Editing a minibinder against a Streptomyces anti-sigma factor antagonist

The target was an anti-sigma factor antagonist from Streptomyces, possibly a single domain of it.

Target sequence: MIPLPHSPFTLTVEAGPGTVRLHLVGDLDYDTSDELAQHADQCLDTHPDLQDLRLDCTGLRFCDSTGISTLLMIHRKATARNVRLHLDSSPPFLERVLNTTGIRQLFSPAHTSQERDEQASPRDDTL

Starting binder sequence: SRAEEAARRKNEAVDVIMSEDLSEGQRRALLRFVLEAAERLAREYPDDAEIFERVKERIERLLQ

In silico complex, binder last:
Amino acid sequence: MIPLPHSPFTLTVEAGPGTVRLHLVGDLDYDTSDELAQHADQCLDTHPDLQDLRLDCTGLRFCDSTGISTLLMIHRKATARNVRLHLDSSPPFLERVLNTTGIRQLFSPAHTSQERDEQASPRDDTL
Amino acid sequence: SRAEEAARRKNEAVDVIMSEDLSEGQRRALLRFVLEAAERLAREYPDDAEIFERVKERIERLLQ
């Protein structure tokens, strides 16, 4: 793994006041999900005043069921520390999985055009 | 092996799904997502299909 500069997953960390951003590039699968989980744990442990943890998914090319469960685990850990987990710039394939499984609302979009109130989240959007 | 590691990860995904505070509908949809992944892995690793069949059986019991 280490000798390959293009291994399946690259993660970089950008910290600011109350916000940490993790830039994800590559595939999030059974080989690589531990790296994300470990970095997220470190961010949550070393930033006690953290308010927002943002996963920048611009470079994310693939995410399987292990990747999804890792996002859920990170969400639970963030929530336990009152940190909001965001999936920024998530690609269409990931949005489709999140919507199909009904968990999209767990991950707040920070700068996405928000569905307006009148979008008729049709009654609480019970999906 | 790669197949054994992949199966372990799918079992961990199930563990996470079952421990999260999710609605029944969310939980079932996620379990079906993992089930589909296990089915694909069984086809990709035919020599190790039994390992993924056990993952699939676990998920099917949870979906009952």
């Amino acid at each position: 793994m280490i000798p390959l500069p293009h291994s399946p997953f690259t993660l970089t960390v950008e910290a600011g006041p109350g916000t940490v951003r993790l830039h994800l590039v590559g595939d999030l699968d059974y080989d690589t999900s531990d790296e994300l989980a470990q970095h997220a744990d470190q961010c949550l442990d070393t930033h006690p005043d953290l308010q927002d943890l943002r996963l920048d998914c611009t470079g994310l090319r693939f995410c399987d069921s292990t990747g999804i469960s890792t996002l859920l685990m990170i969400h639970r850990k963030a929530t336990a520390r009152n940190v909001r987990l965001h999936l920024d710039s998530s690609p269409p394939f990931l949005e489709r999985v999140l919507n199909t499984t009904g968990i999209r609302q767990l991950f707040s979009p920070a700068h996405t055009s928000q569905e307006r109130d009148e979008q008729a989240s049709p009654r609480d959007d019970t999906l | 092996s790669r197949a054994e590691e992949a199966a372990r990860r799918k079992n961990e995904a199930v563990d996470v799904i079952m421990s999260e505070d999710l609605s029944e509908g969310q939980r079932r949809a996620l379990l079906r997502f993992v089930l589909e992944a296990a089915e694909r892995l069984a086809r990709e690793y035919p020599d190790d299909a039994e390992i993924f069949e056990r993952v699939k059986e676990r998920i099917e019991r949870l979906l009952q």

Every effect came from comparing modelled interfaces, so structures and outcomes alike were computed, not measured.

V16H, in the binder's first helix, came out behind the starting design in the prediction. Val16 had rested against target Ser69, and with histidine there the binder could not be placed reliably. A larger, polar ring probably fitted poorly where a compact side chain had sat.

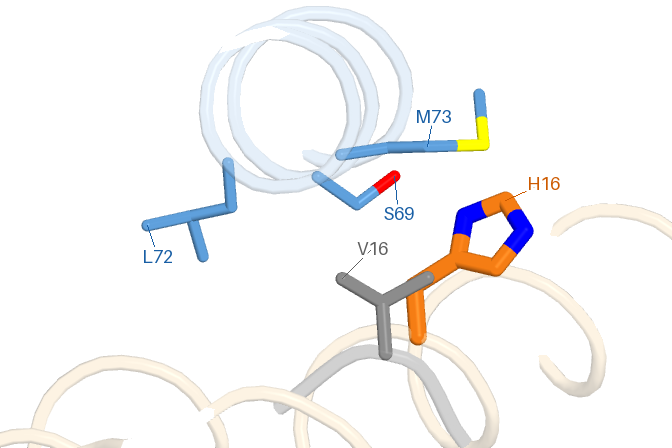
V16H near target Ser69, Leu72 and Met73, with the old side chain gray, the new one orange and target residues blue. Each close-up shows one of several predicted models, with close polar atoms joined by dashes; the text follows the consensus of the predictions, so the two can differ.

L30V, in the second helix, ran about level in silico, so the starting design remained the incumbent. Valine kept leucine's contacts with target Thr101 and Ile103, suggesting that a shorter hydrophobic side chain could still cover those two residues.

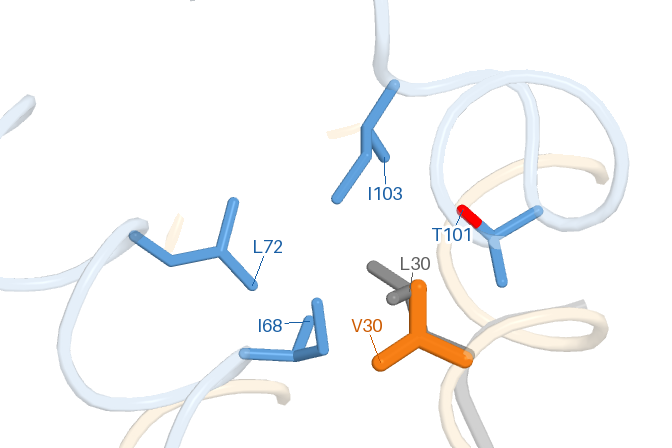
L30V with target Ile68, Leu72, Thr101 and Ile103.

The V16L mutant underperformed the incumbent in silico. Leucine preserved the hydrophobic character of the valine that had lain on target Ser69, yet no dependable binding arrangement emerged. Since histidine and leucine are both larger than valine, size or shape seemed a likelier constraint than polarity alone.

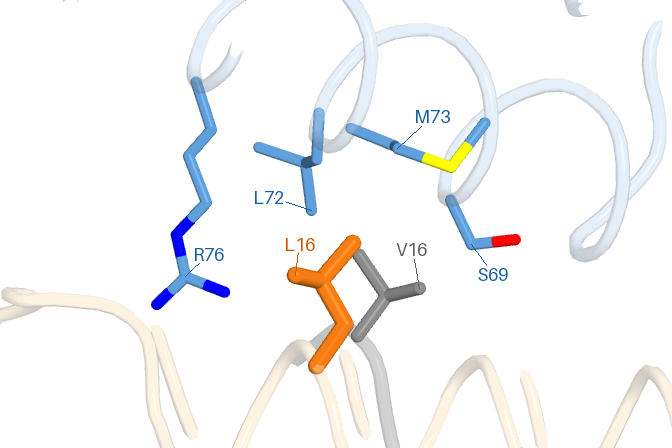
V16L beside target Ser69, Leu72, Met73 and Arg76.

With F33D, in the second helix, the binder fell behind in the prediction. The phenylalanine ring had nestled among target Asp64, Ser65, Ile68 and Val97, whereas the mutant had no convincing placement. Aspartate presumably gave up the hydrophobic packing and may also have been repelled by target Asp64.

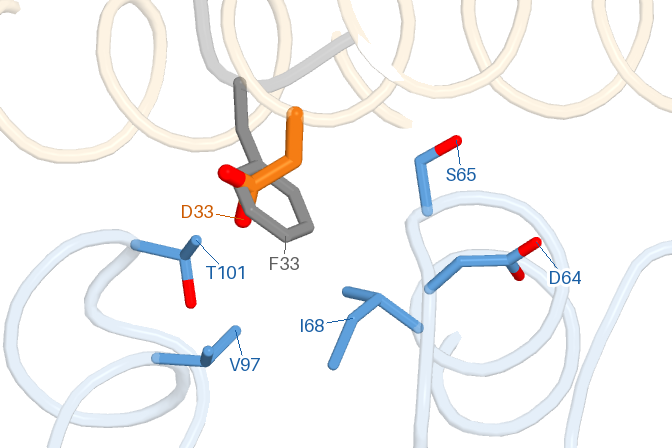
F33D among target Asp64, Ser65, Ile68 and Val97.

E5F, early in the first helix, outperformed the starting design in silico and became the incumbent. Glutamate had only grazed target Tyr30, while phenylalanine packed against it. Pairing the aromatic rings plausibly buried more nonpolar surface, enough to outweigh the loss of packing between binder Gln26 and target Gly102.

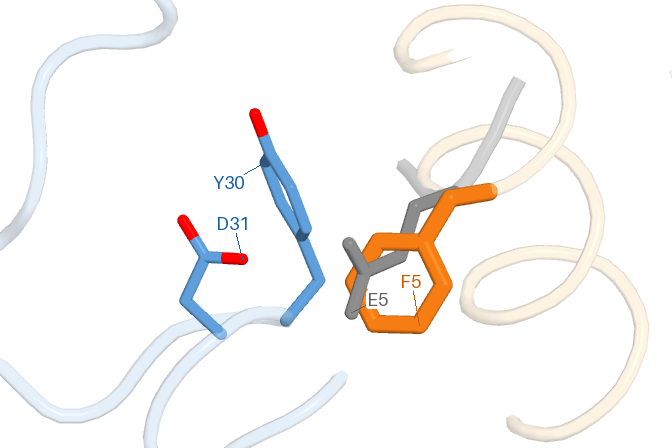
E5F by target Tyr30 and Asp31, with the old binder laid onto the new pose.

F5W came out behind the new incumbent in the prediction. Tryptophan still lay against target Tyr30, and binder Arg9 even gained a contact with target Thr66. The contacts did not explain the decline, though a bigger ring evidently offered no advantage.

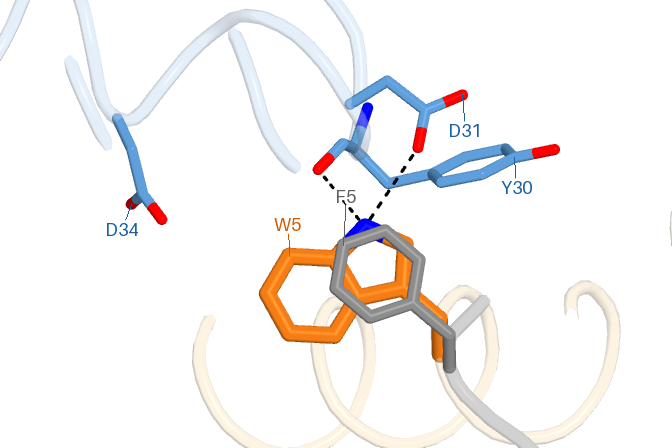
F5W with target Tyr30, Asp31 and Asp34.

L30A underperformed by a wide margin in silico. In the incumbent, binder Leu30 now reached target Leu72 as well as Thr101 and Ile103, and the alanine mutant could not be docked with confidence. A lone methyl group was probably too small to fill this largely hydrophobic patch.

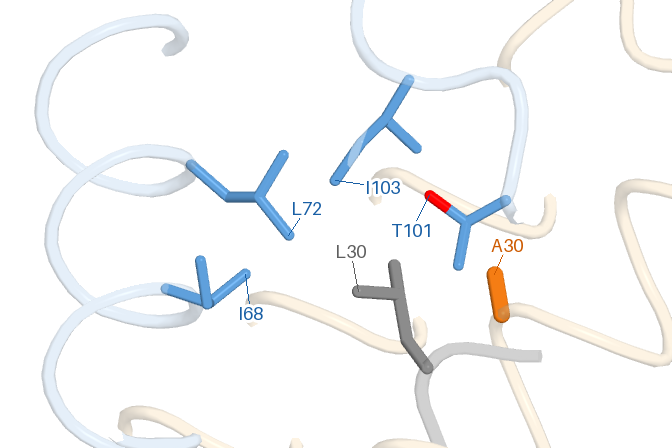
L30A facing target Ile68, Leu72, Thr101 and Ile103.

L22H, in the loop after the first helix, landed far behind in the prediction. Leu22 had made only marginal contact with target Leu72 and Leu106, yet histidine left the binding arrangement uncertain. Such light contacts could not account for the loss. The leucine may have helped hold the binder's own helices in position.

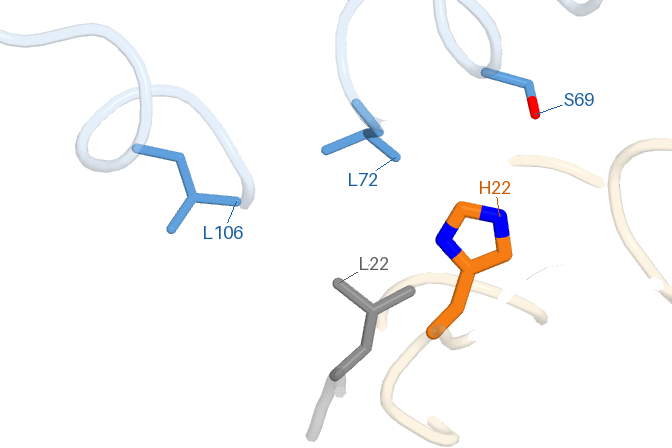
L22H near target Ser69, Leu72 and Leu106.

In silico, F5N underperformed the incumbent. Asparagine only brushed target Tyr30, where phenylalanine had packed, and binder Arg9 lost its hydrogen bond to that tyrosine's backbone. Binder Val16, Ser19 and Gln26 picked up contacts with target Leu72, Arg76 and Gly102, respectively. These apparently did not compensate, which supported the value of a phenyl ring at position 5.

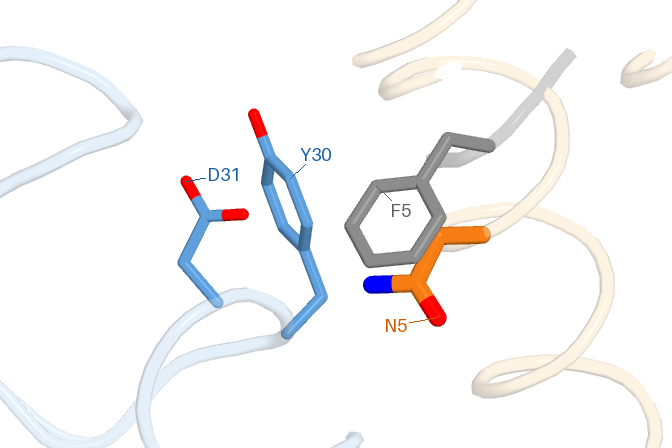
F5N beside target Tyr30 and Asp31.

L30V, now made on the design carrying E5F, came out behind in the prediction. Valine held on to target Thr101 and Ile103 but missed Leu72, although binder Val16 gained a contact with target Met73. The earlier tie had come when leucine was not packing against target Leu72 either, so shortening it may have mattered only once there was that contact to lose.

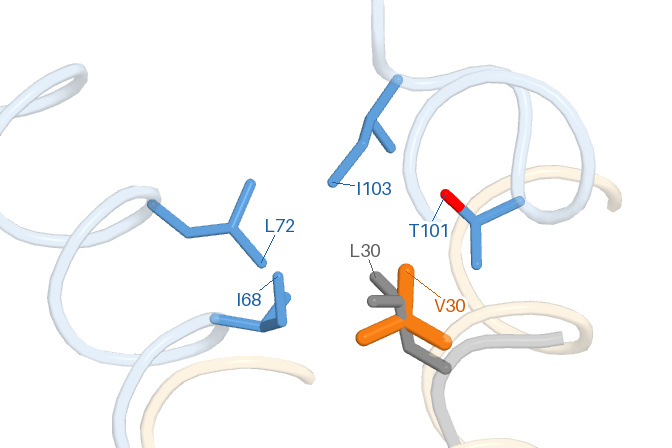
L30V among target Ile68, Leu72, Thr101 and Ile103.

K10F, in the first helix, came out ahead in the prediction and was carried forward with E5F. Lysine had formed a salt bridge with target Asp64 and hydrogen bonds with Ser65 and Thr66, whereas phenylalanine simply leaned on Thr66. Elsewhere, binder Arg2 gained hydrogen bonds to target His6 and the backbone of Leu4 and Pro5, while binder Leu30 lost target Leu72. Polar contacts must compete with water, so the ring may have been cheaper to bury, though the new Arg2 bonds could also have supplied the benefit.

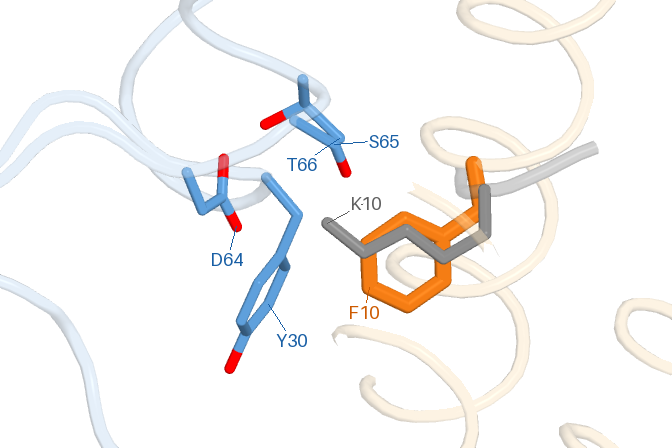
K10F with target Tyr30, Asp64, Ser65 and Thr66.

A3L, near the start of the first helix, heavily underperformed the E5F/K10F incumbent in silico. Alanine had scarcely met target Leu4, and the leucine mutant yielded no trustworthy complex. The extra bulk might have crowded the target's N-terminal segment, but the contacts left the cause open.

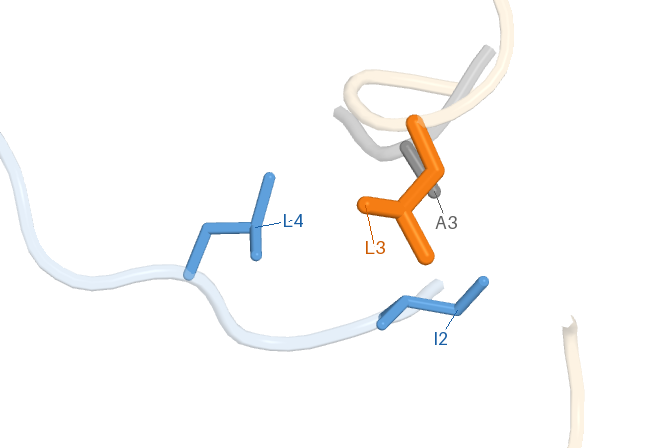
A3L next to target Ile2 and Leu4.

R2L, one position earlier, put the binder far behind in the prediction. Arginine had hydrogen-bonded to target His6 and the backbone of Leu4 and Pro5, packed against Leu4 and His6, and formed a salt bridge with Asp31. Leucine, with no charge or side-chain donors, merely skimmed target Ile2. Binder Tyr45 and Asp47 also lost their contacts with target Pro5 and Met1, suggesting that arginine had held this whole segment in place.

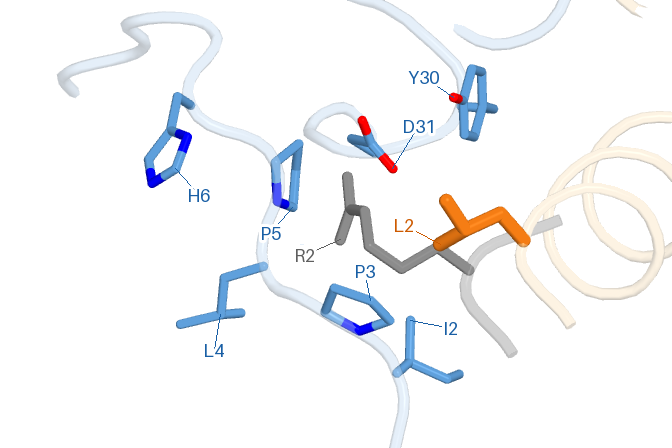
R2L alongside target Ile2 through His6, Tyr30 and Asp31.

The R9M mutant, altered in the first helix, underperformed sharply in silico. Arginine had lain against target Tyr30 and Asp34 and hydrogen-bonded to Ser33. Methionine instead settled against target Ser33, Ser69, Thr70 and Met73, and the binder shifted, its Arg2 leaving target Leu4 and Pro5 for Tyr30 and Asp31. The damage probably came from this rearrangement, with the hydrophobic side chain drawing the helix toward another patch.

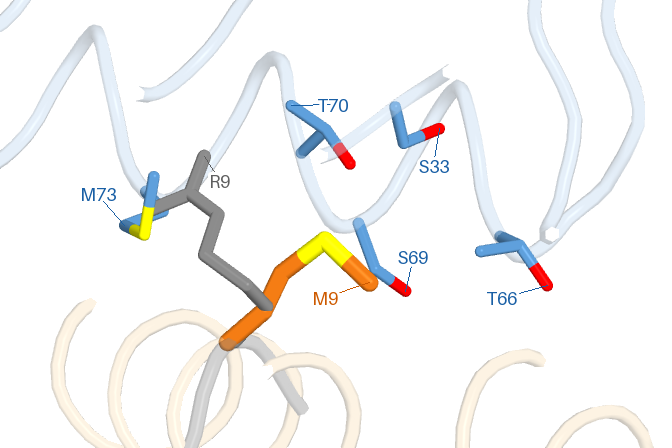
R9M near target Ser33, Ser69, Thr70 and Met73, with the old binder laid onto the new pose.

D47G, in the loop after the second helix, outperformed the incumbent in silico and was kept. Aspartate had rested on target Met1, which glycine hardly reached, so no new contact explained the gain. Greater backbone freedom or the removal of a negative charge might have helped.

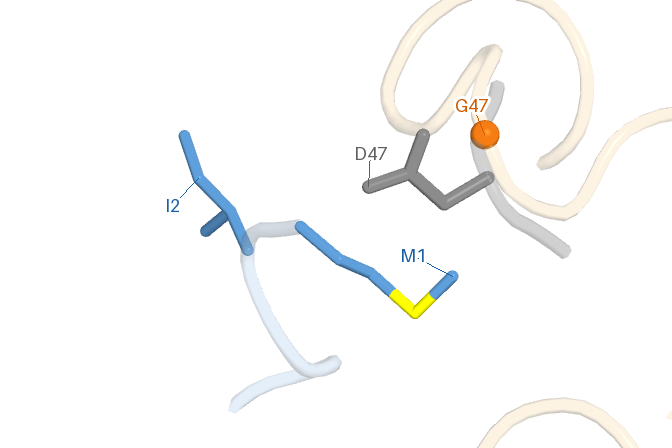
D47G by target Met1 and Ile2.

With A37D, in the second helix, the mutant came out far ahead in the prediction and replaced the incumbent. Alanine had been at the edge of contact with target Ser65, whereas aspartate hydrogen-bonded to both its backbone and its side chain. A carboxylate is well suited to accepting bonds from a backbone amide and a hydroxyl together, and this apparently outweighed the nearby negative charge of target Asp64.

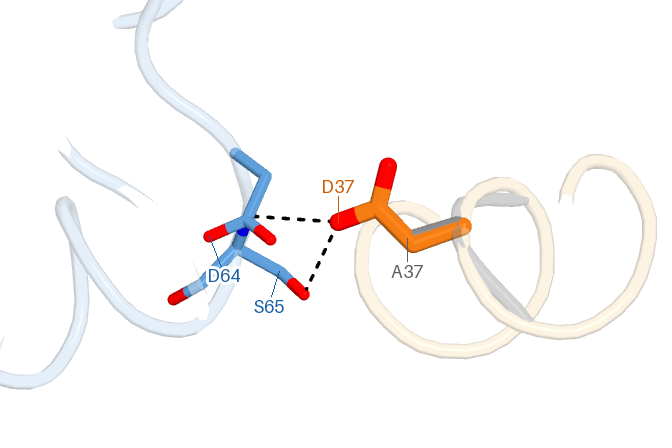
A37D beside target Asp64 and Ser65.

V34I, also in the second helix, made no clear difference in the prediction and was not adopted. Both side chains sat against target Ser65, and the extra carbon found no new partner.

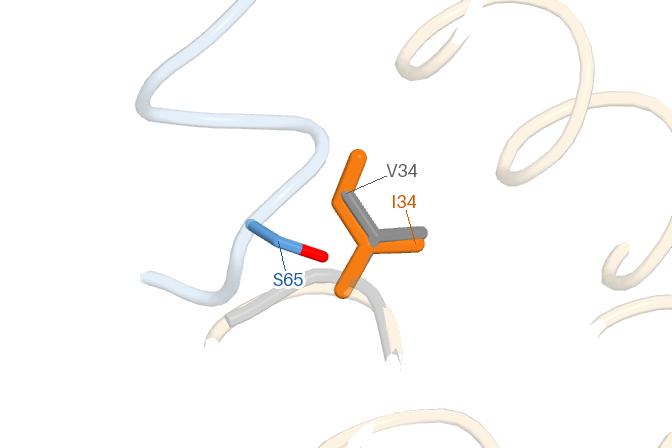
V34I with target Ser65.

R9G roughly matched the incumbent in silico, so arginine stayed. Glycine gave up the packing against target Tyr30 and the hydrogen bonds to its backbone and to Ser33, making only faint contact with Thr66. Binder Glu12 also came close to the like-charged target Asp34. The tie suggested that arginine's contacts were dispensable in this design, and that R9M had suffered more from what methionine introduced than from what it removed.

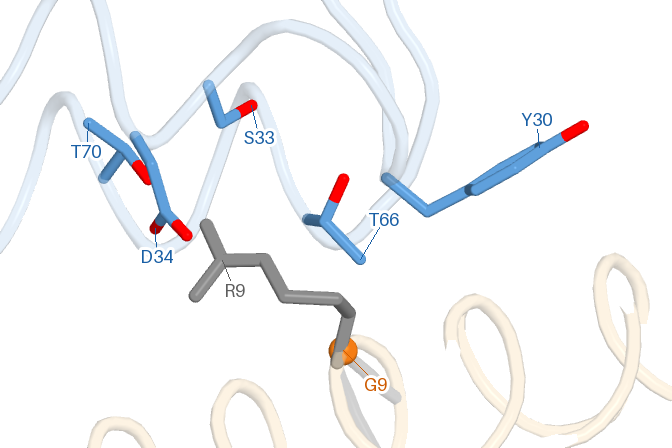
R9G among target Tyr30, Ser33, Asp34 and Thr66.

The best design overall was E5F/K10F/A37D/D47G, which came out far ahead of the start in the prediction and had a confidently modelled interface.

Final binder sequence: SRAEFAARRFNEAVDVIMSEDLSEGQRRALLRFVLEDAERLAREYPGDAEIFERVKERIERLLQ

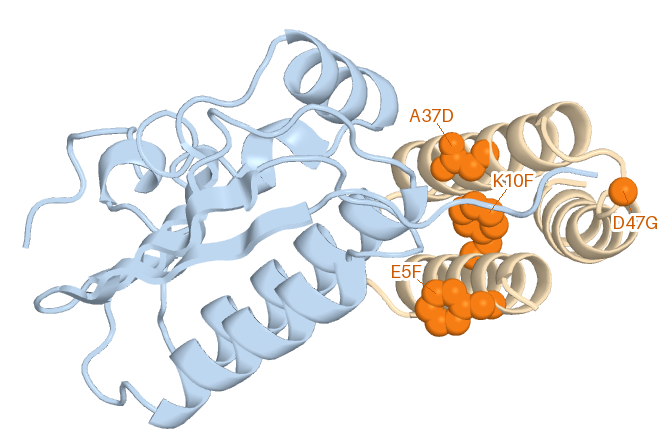
The final complex, with the target pale blue, the binder pale orange and side chains that differ from the start as orange spheres.

Against this target, the predictions favored arginine at binder position 2, bonding to the target's N-terminal segment and Asp31, and phenylalanines at 5 and 10, both meeting target Tyr30 and the latter also Thr66. On the second helix they favored leucine at 30 against target Thr101 and Ile103, phenylalanine at 33 against target Ile68 and Val97, and aspartate at 37 to accept hydrogen bonds from target Ser65. Binder position 16 did best with compact valine, and loop position 47 did better with glycine than aspartate. Position 34 accepted valine or isoleucine, and position 9 arginine or glycine.

The predictions argued against enlarging binder Ala3 or Val16, shortening Leu30, and putting leucine at 2, tryptophan or asparagine at 5, methionine at 9, histidine at 22 or aspartate at 33. Contacts alone were an unreliable guide to what could be changed, since the well-connected binder Arg9 could be removed with little predicted effect, while edits to the lightly engaged Ala3 and Leu22 were among the most costly.